Scientist: The target is a bacterial L-rhamnose mutarotase: MARVGFTMKIKPEYREEYLKIHENVDHPLIDEYRRLGVNNYAIYLAEDGTLFAFLECDDFEAYKKAVEGSPNQKAWGTKVYHMFDIKPDQPGGLVMLTEAFHMDQKTP

The starting nanobody, numbered sequentially along its chain, is: QVQLVESGGGLVQPGGRLRLSCAASGFLSDFNYIQWYRQSPGTERELVAAIYIGNDITDYGDSVKGRFTISRDNAKTTVYLEMNSLKPEDTATYYCSAALFFSSYWGRGTQVTVSS

Modelled complex:
Amino acid sequence: MARVGFTMKIKPEYREEYLKIHENVDHPLIDEYRRLGVNNYAIYLAEDGTLFAFLECDDFEAYKKAVEGSPNQKAWGTKVYHMFDIKPDQPGGLVMLTEAFHMDQKTP
Amino acid sequence: QVQLVESGGGLVQPGGRLRLSCAASGFLSDFNYIQWYRQSPGTERELVAAIYIGNDITDYGDSVKGRFTISRDNAKTTVYLEMNSLKPEDTATYYCSAALFFSSYWGRGTQVTVSS
């Protein structure tokens, strides 16, 4: 299980809509992410539209390849893809981050 | 395996009009969006227009707003770029791009030259 951090960016005028639509992410898509080994997926949104994403998965590149052609991802893309500033398929649209620090999880 | 073929480019006088076509080898419904980019020698590619599949939202570069229109056909296999009031600065190679989510396909481009 690898920890993955990356950024994307939405156009700032979509901040409120982006937050609202993520209150109810499609359940079939979430189930598909879990089947692909994605866990602990969190997205944080800055005022300028920068998205900071963190997740755990075994192979991030394999996850992206498997999910981008799925009907669930396409349906989600219909709702959000126009909001991105640099699109995720373009250079600079999804930028991988280097982990600088990780504190071990505390078992209850 | 997905192929995109641009057509409709050519030589036209200032103030003229052209219609570019981007024919996909399959249905457009497989993609999140289709874009037209253009590039002149010595410059970086510039977004011209985009259409987002499923909701038909459109977007335009500032330099072409009000003059260019992107649309798609009823068969959902072809995207068009209607170019009106063409200017010499519109001279470029125009490329069609179709995006899944994390990756995209590109055509080979079609040349548009606006000169008197």

How does it sit?

Colleague: Structures and binding outcomes here are all computed, not measured. The binder's CDR3 lies against target E68, D89 and a patch including Y81 and F84. CDR1 and CDR2 meet target G77, T78, Y81, H82 and K87.

Scientist: Binder F31 grazes target K74, D59 grazes K11, and Y52 packs against Y81, H82 and K87, hydrogen-bonding to that lysine. What's the verdict on F31L, Y52W and D59S together?

Colleague: Unfavourable, with much weaker predicted binding. No reliable pose emerges. Losing the tyrosine's hydroxyl may matter, but the substitutions aren't separated.

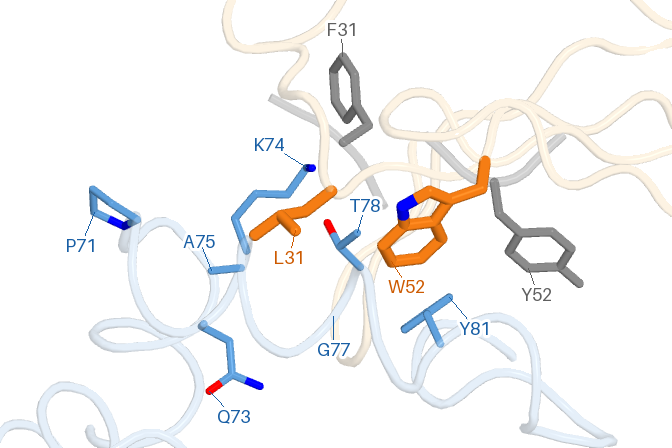
Y52W and F31L overlaid on the baseline pose near target K74 and Y81, with old side chains gray, new ones orange and target residues blue. Each close-up shows one of several predicted models, with close polar atoms joined by dashes; some don't hold up in repeat predictions, and the text doesn't count them.

Scientist: Binder I57 touches target H82, L100 touches E68, and S103 hydrogen-bonds to E68. True or false: I57Y, L100F and S103F would cost binding.

Colleague: True, a large predicted loss. Y57 keeps H82 and F100 touches more of the target, but F103 cannot hydrogen-bond as serine does, and binder F102 loses its backbone bond to E68. Extra bulk may disturb the loop.

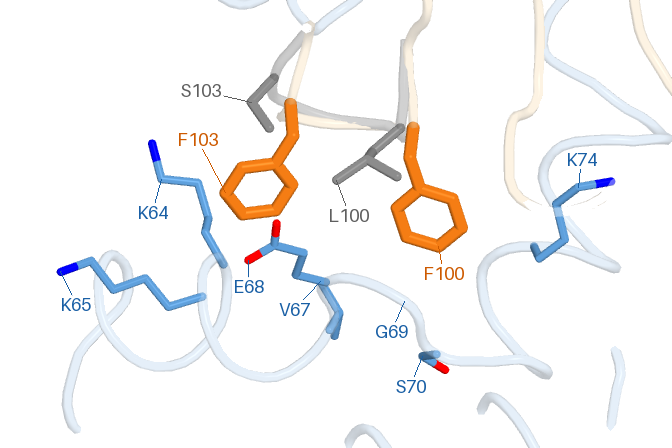
L100F and S103F beside target K64, E68 and K74.

Scientist: Binder F102 rests against target K64, E68 and L94. Does F102T, with I57D beside target H82, reduce affinity?

Colleague: Yes, predicted affinity falls sharply, with no dependable pose. Both substitutions swap hydrophobic surface for polar groups, so either could be responsible.

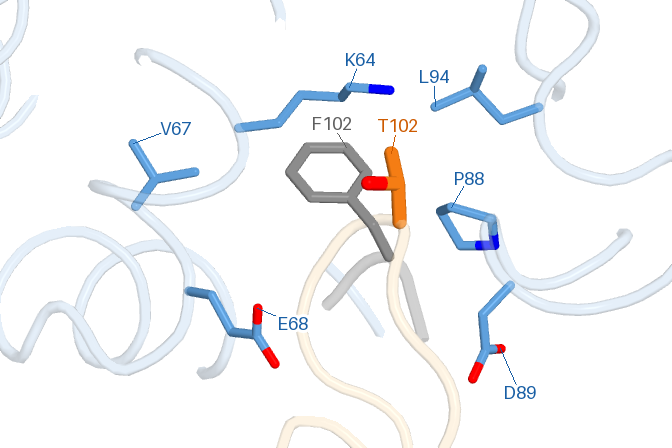
F102T near target K64, E68 and L94.

Scientist: Binder N32 contacts target G77 and Y81, I53 brushes K74 and T78, and S104 hydrogen-bonds to D89. Will a design with N32D, I53L and S104Q bind worse?

Colleague: Yes, far worse in the predictions. The placement is too uncertain for contacts to explain why.

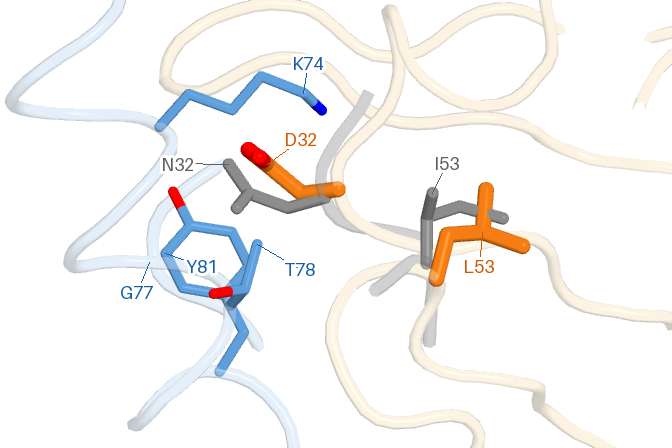
N32D and I53L near target K74, T78 and Y81.

Scientist: Binder S29 skims target K74, N32 meets G77 and Y81, and L100 meets E68. Are S29E, N32Q and L100M a gain or a loss?

Colleague: A predicted gain, and this becomes the baseline. The side chains keep their partners, while the backbones of binder M100 and I53 gain hydrogen bonds to target Y81 and K74, respectively. Flexible replacements may let the loops settle, though none earns individual credit.

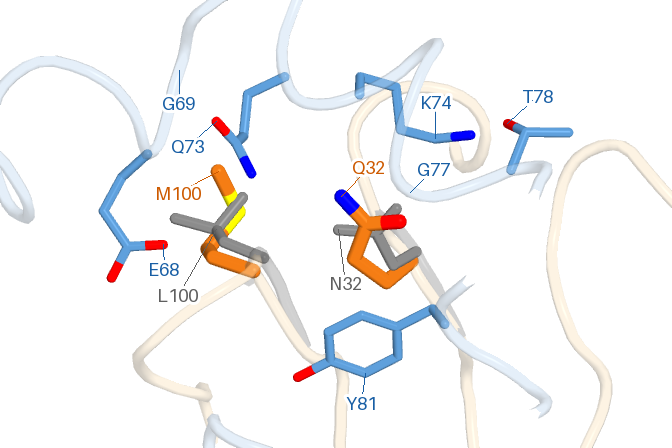
N32Q and L100M around target E68, G77 and Y81.

Scientist: Binder N55 hydrogen-bonds to target H82 and T78's backbone, and F102 still meets K64, E68 and L94. What's the verdict on N55L with F102I?

Colleague: Strongly unfavourable for predicted binding, without a trustworthy pose. Leucine cannot make those bonds, and branched isoleucine may fit poorly where a flat ring lies.

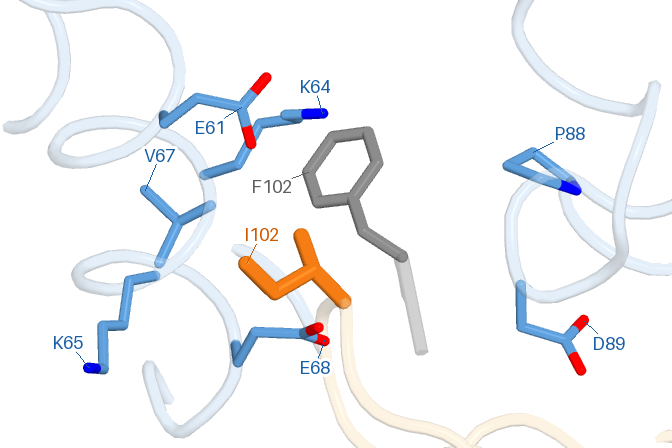
F102I overlaid on the baseline pose near target K64, V67 and E68.

Scientist: Binder F31 grazes target K74, while F101 sits among Q73, G77, Y81, F84 and P88. True or false: F31P with F101W would cost binding.

Colleague: False, it gains predicted binding and becomes the baseline. W101 keeps its backbone bonds and reaches target W76 and V80, although P88 drops away. Binder E29 now packs against target G69, P71 and K74. The larger ring plausibly fills the pocket better, and proline may steady CDR1.

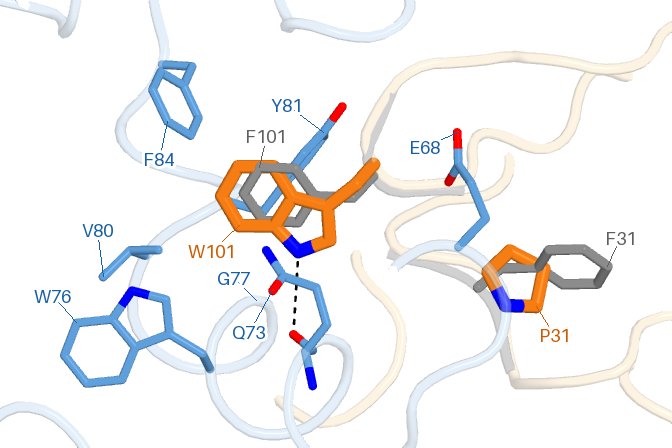
F101W and F31P, with target W76, V80, Y81 and F84.

Scientist: Binder D30 contacts target K74, S103 bonds to E68, and F102 touches K64, V67, E68, P88 and L94. Do D30Y, F102I and S103H reduce affinity?

Colleague: Yes, predicted affinity drops steeply, and no convincing pose remains. F102I is again a suspect, but again has company.

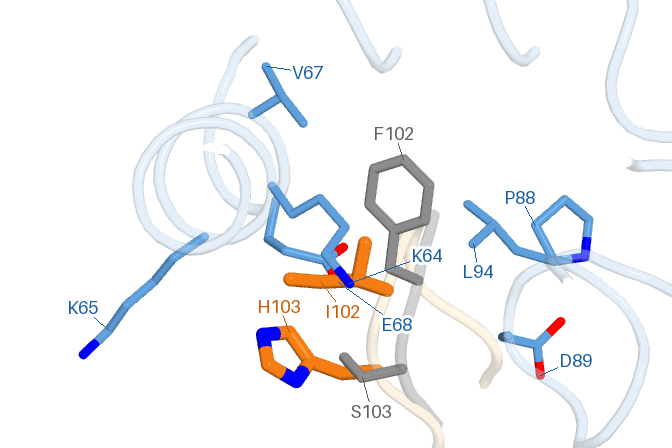
F102I and S103H overlaid on the baseline pose near target K64, E68 and L94.

Scientist: Binder N55 bridges target T78 and H82. Will N55A alone bind worse?

Colleague: Yes, worse as modelled. Alanine only brushes T78, and the two lost hydrogen bonds are the likely reason.

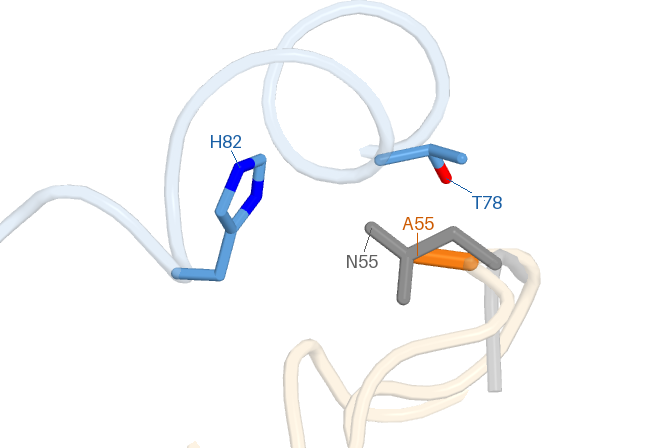
N55A beside target T78 and H82.

Scientist: Binder F102 lies against target V67 and L94, and S103 bonds to E68. Is F102D with S103Y a gain or a loss?

Colleague: A large predicted loss, with no settled pose. Aspartate would put charge beside hydrophobic residues and acidic E68, and tyrosine may crowd the serine's site.

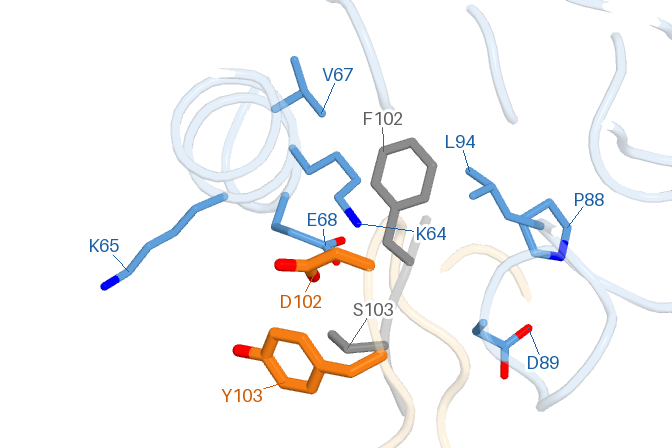
F102D and S103Y overlaid on the baseline pose near target V67, E68 and L94.

Scientist: What's the verdict on N55L alone, at the binder's bridge between target T78 and H82?

Colleague: Unfavourable, with weaker predicted binding. Leucine packs against T78 but makes neither bond. Alongside alanine, this suggests the site needs polarity more than bulk. The milder loss also implicates F102I in their earlier pairing, although the baseline differs.

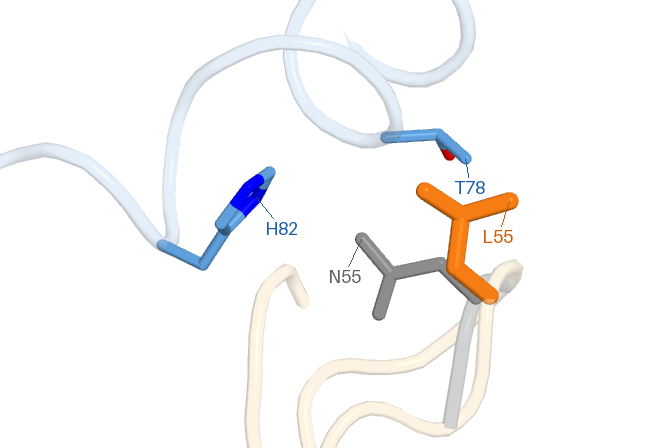
N55L beside target T78 and H82.

Scientist: Binder L28 just reaches target G69, and D30 lies against K74. True or false: L28V with D30H would cost binding.

Colleague: True, predicted binding weakens. V28 has no lasting contact. H30 makes a backbone bond to K74, but binder E29 and I53 lose interactions with that lysine. Removing a negative charge near it may contribute.

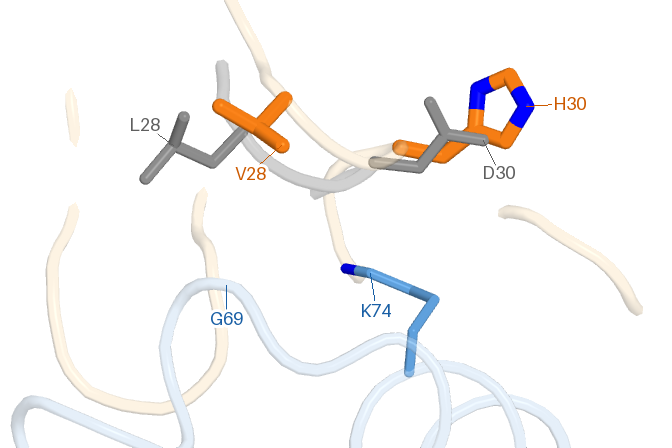
D30H and L28V near target G69 and K74.

Scientist: Binder A99 packs against target D89. Does A99G reduce affinity?

Colleague: No, predicted affinity increases, making this the baseline. Glycine hardly touches D89, but binder Y33 and Q35 gain hydrogen bonds to target Q90 and K87, respectively. Removing the methyl may let neighbours settle, despite W101 losing its backbone bond to target Y81.

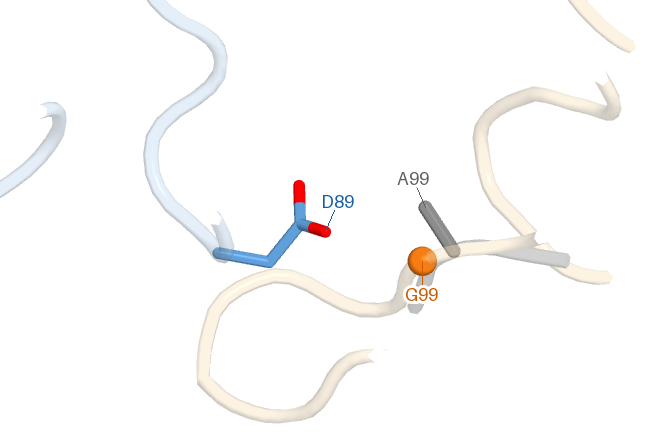
A99G beside target D89.

Scientist: Binder S97 has no regular target contact, and S103 bonds to target E68. Will S97N with S103D bind worse?

Colleague: No, about equally in the predictions, so the baseline stays. N97 hydrogen-bonds to target Q90. D103 keeps the backbone bond to E68 but brings like charges together. The effects may cancel.

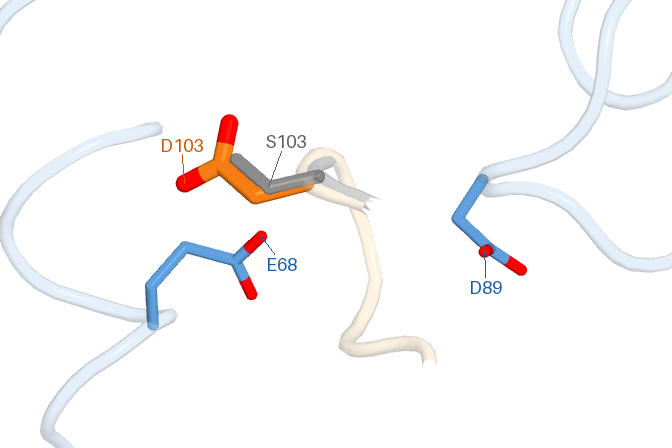
S103D near target E68 and D89.

Scientist: Binder Y52 contacts target Y81, H82 and K87, and F102 now contacts Y63, K64, V67 and L94. Is Y52T with F102R a gain or a loss?

Colleague: A heavy predicted loss, lacking a credible pose. Two aromatic rings disappear together, and arginine may be unwelcome beside target K64.

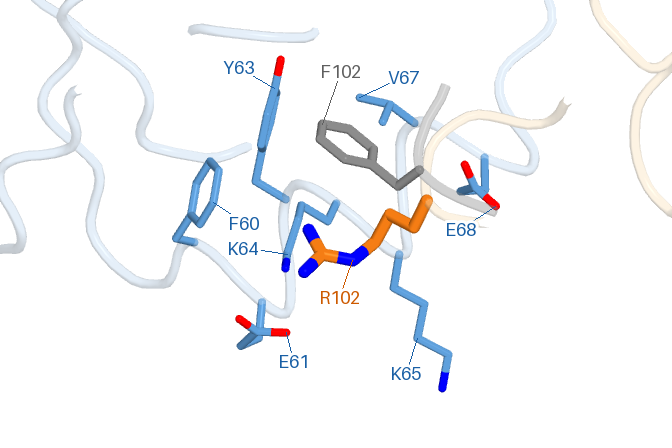
F102R overlaid on the baseline pose near target Y63, K64 and V67.

Scientist: Binder G54 lightly touches target T78. What's the verdict on G54R?

Colleague: Very unfavourable for predicted binding, and the pose is unresolved. Arginine may lack room, or the turn may need glycine's backbone freedom.

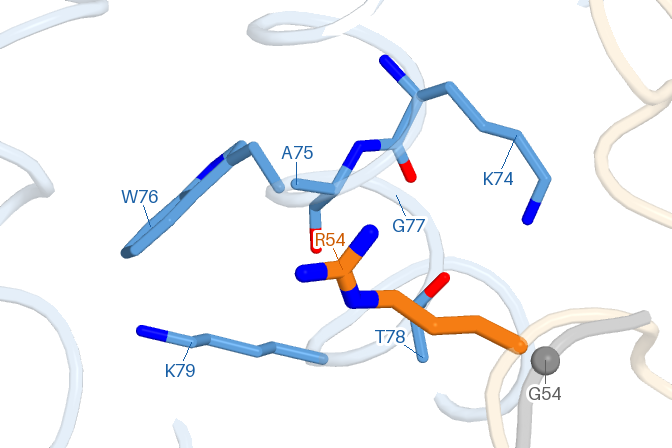
G54R overlaid on the baseline pose near target K74, T78 and K79.

Scientist: Binder Y33 packs against target Y81, K87 and D89, hydrogen-bonding to D89 and Q90. True or false: Y33W would cost binding.

Colleague: True, a large loss is predicted. Tryptophan keeps Y81 and D89 and reaches P88, but gives up K87 and the Q90 bond. Binder E29, D30 and Q32 also lose contacts, suggesting the larger ring displaces CDR1.

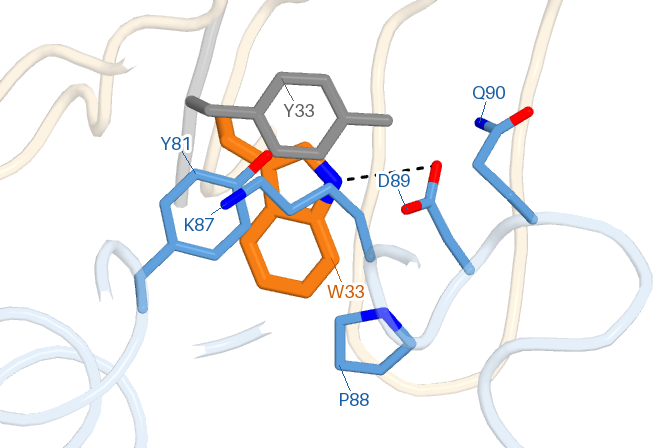
Y33W among target Y81, K87, D89 and Q90.

Scientist: Which design comes out best?

Colleague: The one carrying S29E, F31P, N32Q, A99G, L100M and F101W. It has a confidently modelled interface and far better predicted binding than the start: QVQLVESGGGLVQPGGRLRLSCAASGFLEDPQYIQWYRQSPGTERELVAAIYIGNDITDYGDSVKGRFTISRDNAKTTVYLEMNSLKPEDTATYYCSAGMWFSSYWGRGTQVTVSS

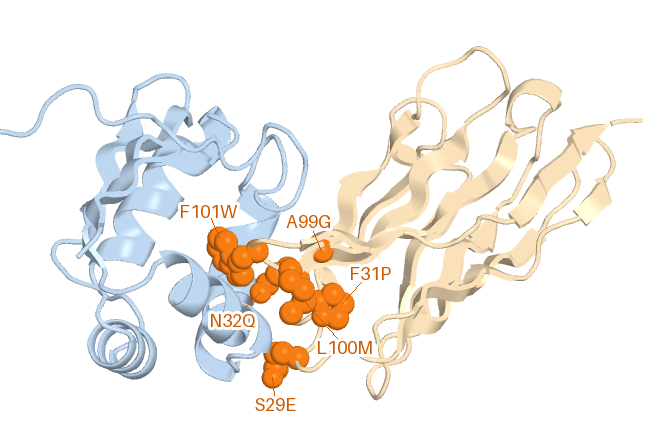
The final complex, with the target pale blue, the binder pale orange and side chains that differ from the start as orange spheres.

Scientist: What does this target want from a binder?

Colleague: The predictions favor aromatic packing surrounded by hydrogen bonds. Binder W101 fills the pocket at target V80, Y81 and F84, while F102 covers Y63, V67 and L94. Tyrosines at binder 33 and 52 meet target Y81 and K87, and serines at 103 and 104 bond to target E68 and D89. The single substitutions give the clearest evidence, favoring tyrosine at binder 33, asparagine at 55, and glycine at 54 and 99.

Avoid a larger ring at 33, arginine at 54 and nonpolar replacements at 55. Replacing F102 or Y52, or putting a ring at 103, always accompanies large predicted losses, though only in combinations, so the individual blame remains uncertain.